An ankyrin repeat protein from Aspergillus sets a binder a mixed chemical problem: at this site, aliphatic and aromatic side chains lie among acidic ones, so a partner has to cover nonpolar surface while accommodating the charges beside it. The binder is a helical minibinder of 90 residues. Every structure and binding outcome here is predicted by computation, and none is measured.

Target sequence, possibly a single domain: MDLQKTELIIMSSIVTTILNASKTNNLPEVKAALDSWMAQEKPDPPRDSRWPMVDFQEALTAALEERNVEVAEELIHRGCWINTDAVIAANDSFNEETEWSSQSYDVLLRNGWDPNQGLGEVGNALNIAICADSAPVVKYLLEHGADPNDNYYLDESPLEWAKTKTPENPEIVQLLLDHGAKE

Starting binder: SDDDDDDEEYKKNKKLLFIALLVFEKGDKKISEVLSDEEMEDVIDFAKYKIDIYKDLIENGGYDDDVLMQLEHALEKLEELLKQLKKELN

Co-folded model of the target and the binder:
């Protein structure tokens, strides 16, 4: 068996193990698999400044989607970063009673996430929450420092964006006004 | 200056691209359930425009590796979106 092929199979298996353990909230297996992966010799590292944890971003997303907050926090501490996928996962996090849960955003915030961070073509977290018509998420973000006047990417204020929706969501409009949105 | 009137279509297309990307990334419904066929065609054209910009920045911008990888990630997302939009329009 080709040694390079064997090494690729082992590393791919470890990545898959971490993903599956992240989905099922198996923190001991995540830690053990990450330790095993880190111990593997990598003589030709890619020129990606996000390497080596770029390979585990899907695992972070999966953990956040499932509210496996200890696993999500472990992955962030190991070097995963908070990207668009992570924010969308937190935005769509519902508990077993189908109510939106702040647990995944709580993980992001306590690990230094800036709620005003730009996410490229998808704006920022507040833009996403307004687009999704998610009043609980809008409220949460505003209470945790999201700027109701940040025109990031869309060239419209959050208030202008909220008002162009049809039908307008008066709860979201009022939340924005209550937190200092300018008309 | 009233450049805002000349930019109105650009602002509309940015908003449509934002919506399309969000729907695509969330994955719980088709983009065609949210955007009309005409709007999806506008997004395709605008995404191709943005793709060309990102390719130029990656090739010619002289950025360090961290910025380059962010640009490459954005490019990949736009290319995946474009593929999905074309699929949904048939």
């Amino acid at each position: 068996m080709d040694l390079q092929k064997t090494e690729l199979i082992i590393m791919s298996s470890i990545v898959t193990t971490i993903l599956n353990a992240s989905k099922t909230n198996n923190l001991p297996e995540v830690k053990a698999a990450l330790d095993s992966w880190m111990a593997q010799e990598k003589p030709d590292p890619p020129r990606d400044s996000r390497w080596p944890m770029v390979d585990f971003q899907e695992a972070l997303t999966a953990a956040l989607e499932e509210r496996n907050v200890e696993v999500a926090e472990e992955l962030i501490h190991r070097g995963c970063w908070i990207n668009t996928d992570a924010v969308i996962a937190a935005n769509d996090s519902f508990n077993e009673e189908t109510e939106w849960s702040s647990q995944s955003y709580d993980v992001l915030l306590r690990n230094g996430w800036d709620p005003n961070q730009g996410l490229g073509e998808v704006g920022n977290a507040l833009n996403i929450a307004i687009c999704a018509d998610s009043a609980p998420v809008v409220k949460y973000l505003l209470e945790h420092g999201a700027d109701p006047n940040d025109n990031y990417y869309l060239d419209e204020s959050p208030l202008e964006w909220a008002k162009t929706k049809t039908p307008e969501n008066p709860e979201i409009v009022q939340l924005l006004l209550d937190h200092g949105a300018k008309e | 200056s009233d450049d805002d009137d000349d930019d109105e279509e650009y602002k509309k297309n940015k908003k449509l691209l934002f919506i399309a990307l969000l729907v695509f990334e969330k994955g719980d419904k088709k983009i065609s359930e949210v955007l009309s066929d005409e709007e999806m065609e506008d997004v395709i054209d605008f995404a191709k425009y943005k793709i060309d910009i990102y390719k130029d920045l990656i090739e010619n911008g002289g950025y360090d590796d961290d910025v380059l990888m962010q640009l490459e990630h954005a490019l990949e997302k736009l290319e995946e979106l474009l593929k999905q939009l074309k699929k949904e329009l048939n």

Each mutant is made from, and compared with, the best design so far, called the parent sequence. All swaps are in the binder.

The first mutant combines p.Glu25Met and p.Asp28Lys. Glu25, in helix 1, rests against target Ile88 and close to the like charge of Asp85, while the loop residue Asp28 has no consistent partner. Predicted binding is greatly improved, and both swaps enter the parent sequence. Met25 lies against target Thr84 and Ile88, and Lys28 makes no lasting contact. Trading a repelled carboxylate for a nonpolar chain is the likely benefit, although the two swaps are not separated.

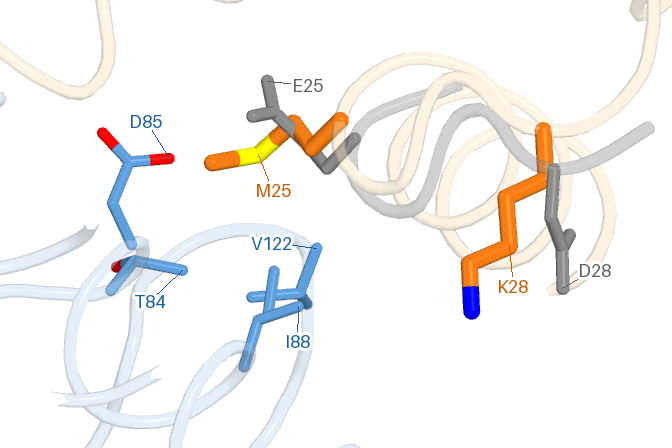
The swaps p.Glu25Met and p.Asp28Lys, with old side chains in gray, new ones in orange, and target Thr84, Asp85, Ile88 and Val122 in blue. Only one of the repeated predictions is pictured each time, with dashes for its possible hydrogen bonds; a bond that most other predictions lack is treated as absent in the text.

Next come p.Lys14Arg, p.Asp66Asn and p.Leu78His. Lys14, in helix 1, hydrogen-bonds to target Tyr153 and pairs with Asp155; in helix 3, Asp66 grazes target Trp81 and Leu78 touches target Glu121. The mutant ranks lower and is dropped. Arg14 keeps the salt bridge but moves from target Tyr153 to Leu154, Asn66 has no regular partner, and His78 still meets Glu121. Losing the Tyr153 bonds may contribute.

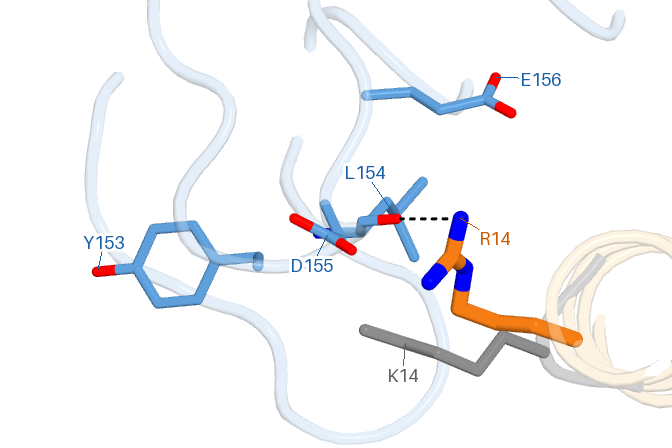
The swap p.Lys14Arg beside target Tyr153, Leu154, Asp155 and Glu156.

The pair p.Leu21Ile and p.Met69Ile alters a helix 1 leucine that touches target Glu121 and Val122, and a helix 3 methionine lying on target Trp51 and Trp81. Predicted binding is essentially unchanged, so the parent sequence stays. Ile21 loses Val122, while Ile69 keeps both tryptophans and adds target Arg50. These conservative swaps may each be tolerated, or their effects may cancel.

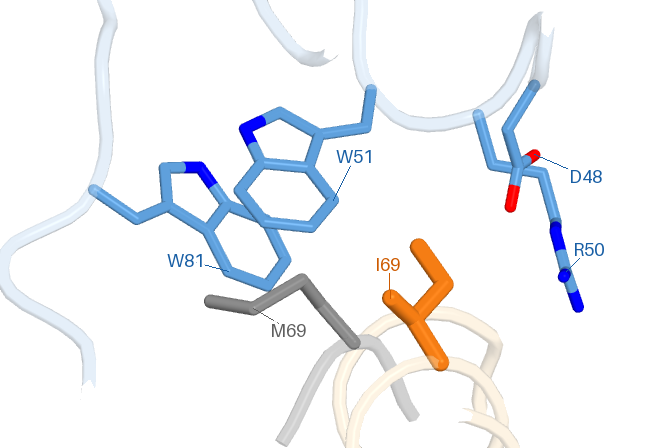
The swap p.Met69Ile with target Arg50, Trp51 and Trp81.

Another mutant joins p.Phe18Leu to p.Met25Glu. Phe18, in helix 1, sits among target Val122, Asn127, Cys131, Leu154 and Trp161, and Met25 covers target Thr84 and Ile88. Predicted affinity falls sharply, and neither swap is kept. The binder cannot be placed reliably, so no new contacts can be read. A smaller side chain at 18 and the return of an acid near target Asp85 could both contribute.

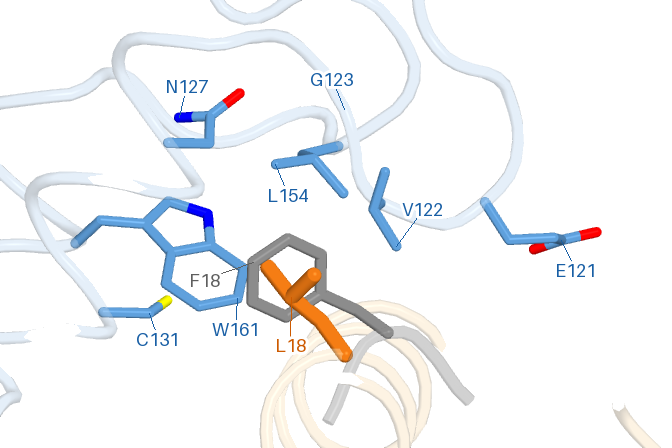
The swap p.Phe18Leu with target residues including Val122, Cys131, Leu154 and Trp161.

With p.Leu21Trp and p.Lys77Val, the changes fall on the leucine beside target Glu121 and Val122 and on a helix 3 lysine that forms a salt bridge with target Asp85. This is a much poorer predicted binder and is set aside. The binder shifts on the target: Trp21 reaches Thr84, Ile88 and Val122, Val77 finds no stable partner, and binder Met25 and Met69 each lose some packing. The bulky indole may displace the helix, and the lost salt bridge may add to the cost.

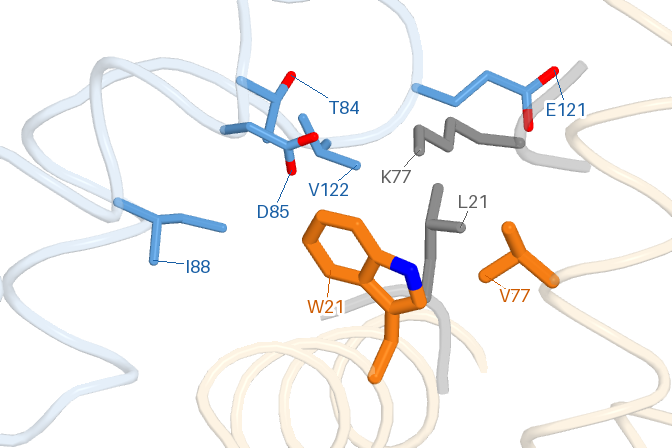
The swaps p.Leu21Trp and p.Lys77Val with target Thr84, Asp85, Ile88, Glu121 and Val122.

The single swap p.Glu72Lys reverses a charge in helix 3, where Glu72 leans on target Trp51. The mutant ranks about level with the parent sequence, which is retained. Lys72 sits near the like charge of target Arg50, but binder Asp65 gains a salt bridge to that arginine, possibly offsetting the repulsion.

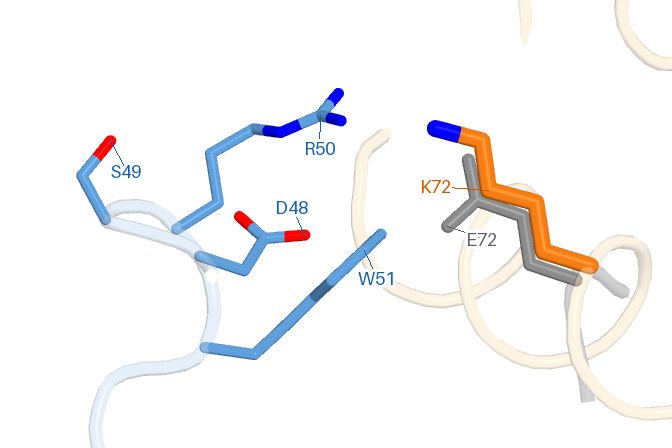
The swap p.Glu72Lys near target Asp48, Ser49, Arg50 and Trp51.

In p.Leu17Thr, p.Tyr54Gly and p.Met69Ser, each helix gives up some bulk. Leu17 touches target Glu121, Tyr54 hydrogen-bonds to the same glutamate, and Met69 lies on target Trp51 and Trp81. The modelled interface deteriorates severely, and the mutant is discarded. No dependable binding arrangement emerges. Removing so much packing is a plausible cause, and glycine may also loosen helix 2, but no one swap can be blamed.

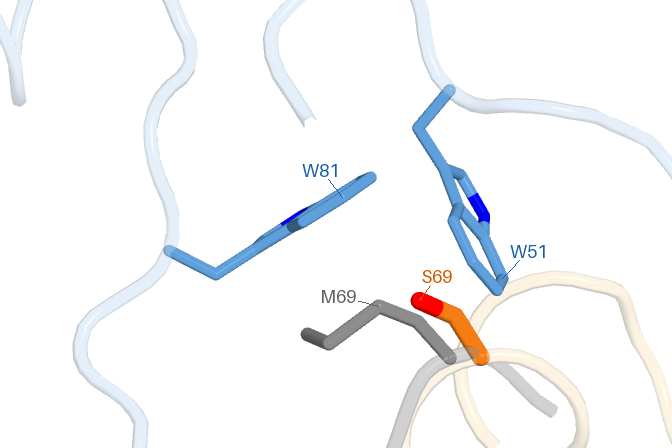
The swap p.Met69Ser by target Trp51 and Trp81, with the mutant laid onto the parent's pose.

At the end of helix 1, p.Lys26Ser replaces a lysine that touches target Ile88 and pairs with Asp92. Predicted affinity rises, and Ser26 joins the parent sequence. The serine contacts target Phe94, as binder Leu22 and Val23 now do too. A short side chain probably lets that ring settle against the helix, which seems to outweigh the lost salt bridge.

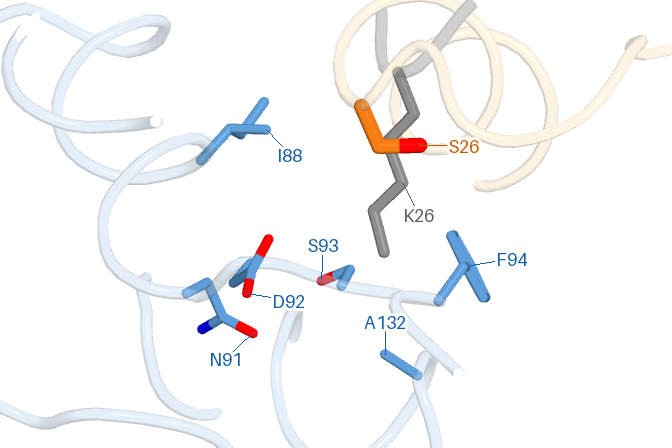
The swap p.Lys26Ser with target residues including Ile88, Asp92 and Phe94.

The following mutant carries p.Asp5Glu, p.Lys50Asp and p.His73Tyr. Asp5, in helix 1, has no persistent contact; Lys50, in helix 2, pairs with target Glu121; and His73, in helix 3, touches target Asn83 and hydrogen-bonds to Asp85. It is a better predicted binder, and all three swaps are carried forward. Tyr73 spreads over target Trp81, Asn83 and Thr84 and bonds to both the backbone and side chain of Asp85. That broader fit is the likeliest source of the gain, since Glu5 remains out of contact and Asp50 faces the like charge of Glu121, but the tyrosine is not tested alone.

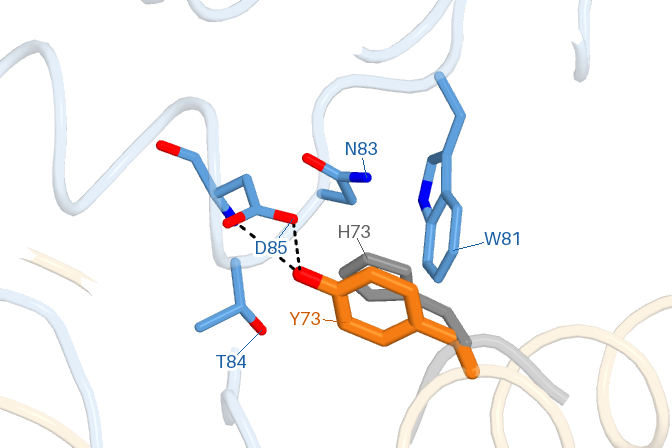
The swap p.His73Tyr with target Trp81, Asn83, Thr84 and Asp85.

One helical turn along, p.Lys77Arg changes the lysine paired with target Asp85. Predicted binding is about the same, and the parent sequence keeps its lysine. Arg77 forms the same salt bridge, suggesting that either positive group serves.

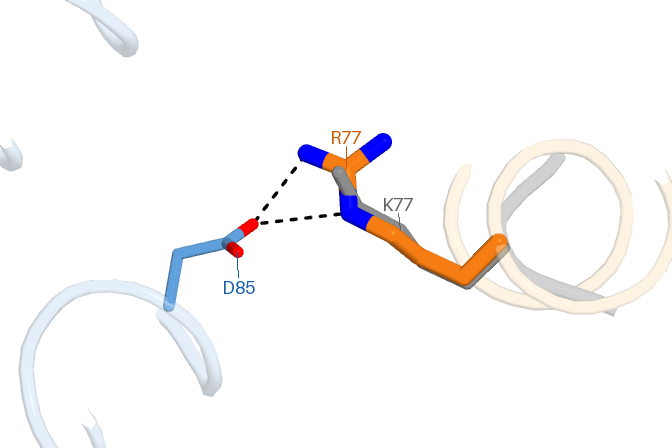
The swap p.Lys77Arg opposite target Asp85.

Back in helix 1, p.Leu17Tyr accompanies p.Phe18Lys. Leu17 touches target Glu121, and Phe18 is now surrounded by target Val122, Asn127, Ile128, Cys131, Tyr153 and Trp161. The mutant ranks far lower and is not kept. Tyr17 still meets Glu121, but Lys18 reaches only target Leu154 and Trp161, and binder Lys14 loses its salt bridge to Glu121 and its backbone bond to Tyr153. Putting a charge in place of a ring in this largely nonpolar pocket is the probable cost, though Tyr17 may share in it.

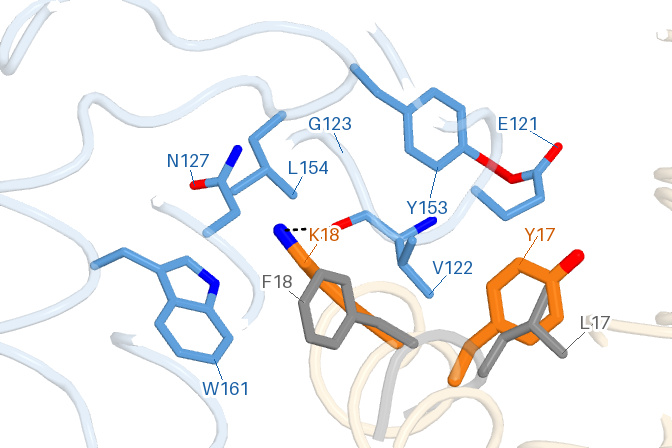
The swaps p.Phe18Lys and p.Leu17Tyr with target residues including Glu121, Val122, Leu154 and Trp161.

On its own, p.Phe18Asp puts a short acid where the ring occupies that pocket. Predicted binding is greatly reduced, so the parent sequence stands. Asp18 makes none of the ring's packing contacts and lies near target Glu121, and binder Lys14 again loses its backbone bond to target Tyr153. Lost packing and charge repulsion probably act together.

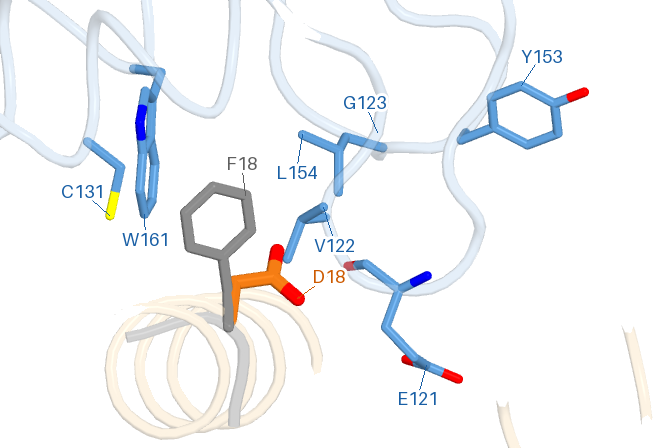
The swap p.Phe18Asp with target residues including Glu121, Val122, Tyr153 and Trp161.

The swap p.Phe18Thr exchanges the same ring for a small, neutral, polar side chain. Predicted affinity falls, though less steeply than with aspartate, and the swap is dropped. Thr18 touches target Val122, Tyr153 and Trp161 and hydrogen-bonds to Tyr153 and the Glu121 backbone. These bonds apparently do not make up for losing target Asn127, Ile128 and Cys131.

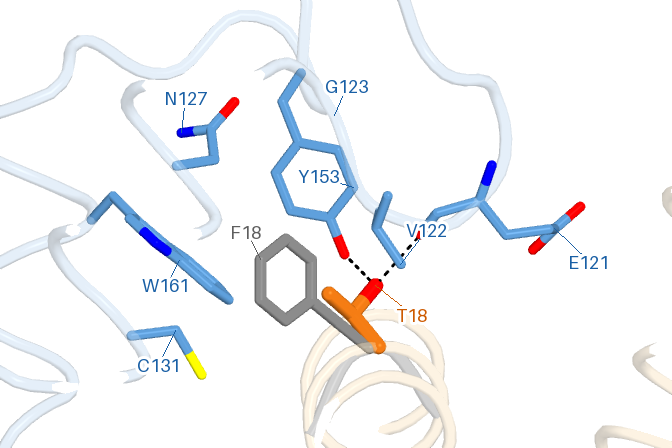
The swap p.Phe18Thr among target residues including Glu121, Val122, Tyr153 and Trp161.

With p.Phe18Leu, this time alone, an aliphatic chain takes the ring's place in the pocket. The modelled interface deteriorates, and Phe18 is retained. Leu18 holds target Val122, Cys131 and Trp161 but misses Asn127, Ile128 and Tyr153. Being nonpolar seems insufficient without the ring's size and flat shape. The loss is milder than when p.Met25Glu accompanies this swap, which hints that Glu25 carries its own cost, although the parent sequences differ.

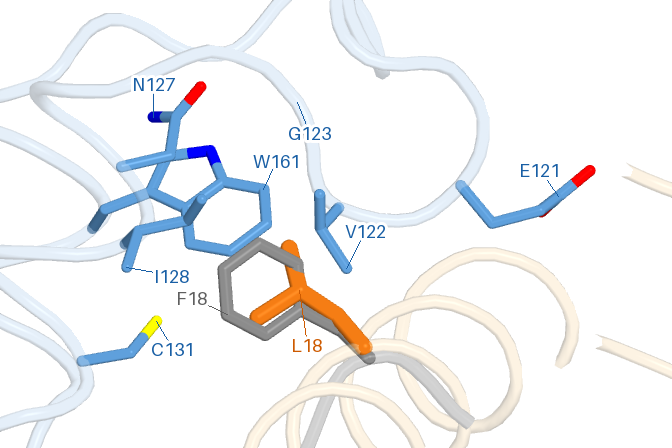
The swap p.Phe18Leu among target residues including Val122, Asn127, Ile128, Cys131 and Trp161.

A further mutant brings together p.Lys28Leu, p.Tyr73Met and p.Lys77Gln. In the loop, Lys28 now pairs with target Asp92 and touches Phe94. In helix 3, Tyr73 covers target Trp81, Asn83 and Thr84 and hydrogen-bonds to Asp85, which also forms a salt bridge with binder Lys77. Predicted binding is much reduced, and none of the swaps is kept. Leu28 rests on target Phe94 and Asn95, Met73 moves to target Leu119 and Gly120, and Gln77 bonds to the backbone of target Leu119 and Glu121. Binder Lys14 and Lys15 also lose their respective bonds to target Tyr153 and Glu156. Giving up both links to Asp85 probably lets helix 3 slip from its site, though the effects of the three swaps cannot be told apart.

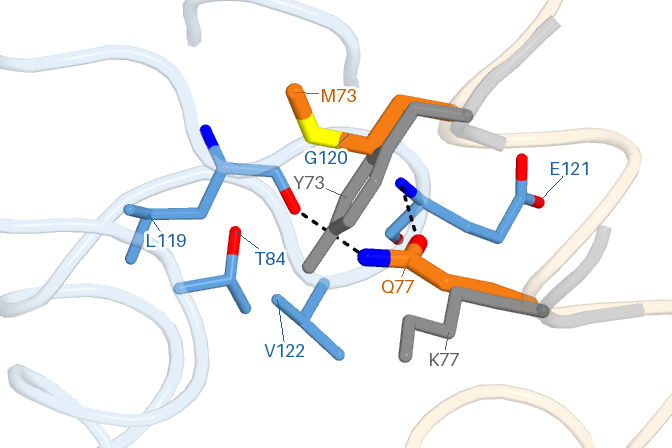
The swaps p.Tyr73Met and p.Lys77Gln with target Thr84, Leu119, Gly120, Glu121 and Val122, with the parent binder laid onto the mutant's pose.

The best design overall carries p.Asp5Glu, p.Glu25Met, p.Lys26Ser, p.Asp28Lys, p.Lys50Asp and p.His73Tyr. It ranks far higher than the starting binder, and its interface is predicted with confidence.

Final binder: SDDDEDDEEYKKNKKLLFIALLVFMSGKKKISEVLSDEEMEDVIDFAKYDIDIYKDLIENGGYDDDVLMQLEYALEKLEELLKQLKKELN

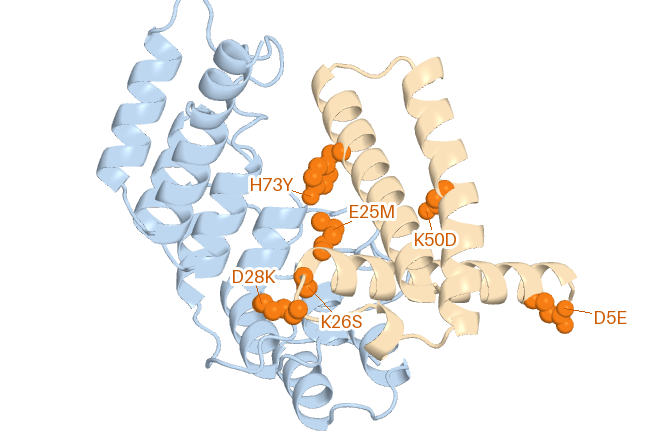
The whole final complex, with the target in pale blue, the binder in pale orange and the side chains that differ from the start as orange spheres.

The predictions favor a nonpolar face on binder helix 1, centred on Phe18 in the pocket lined by target Val122, Ile128, Cys131, Tyr153 and Trp161. Binder Leu21 and Leu22 extend that face, Met25 offers an uncharged chain to target Thr84 and Ile88, and a small residue at 26 appears to leave room for target Phe94. On helix 3, they favor methionine or isoleucine at 69 against target Trp51 and Trp81, and a tyrosine at 73 with lysine or arginine at 77 to engage target Asp85. At the rim, binder Lys14 and Tyr54 meet target Glu121, while the charge at binder position 72 seems to matter little.

The clearest thing to avoid is a smaller or charged residue at 18. On the less direct evidence of combined swaps, the predictions also disfavor an acid at 25, a bulky ring at 21, trimming positions 17, 54 and 69 together, and removing the partners of target Asp85.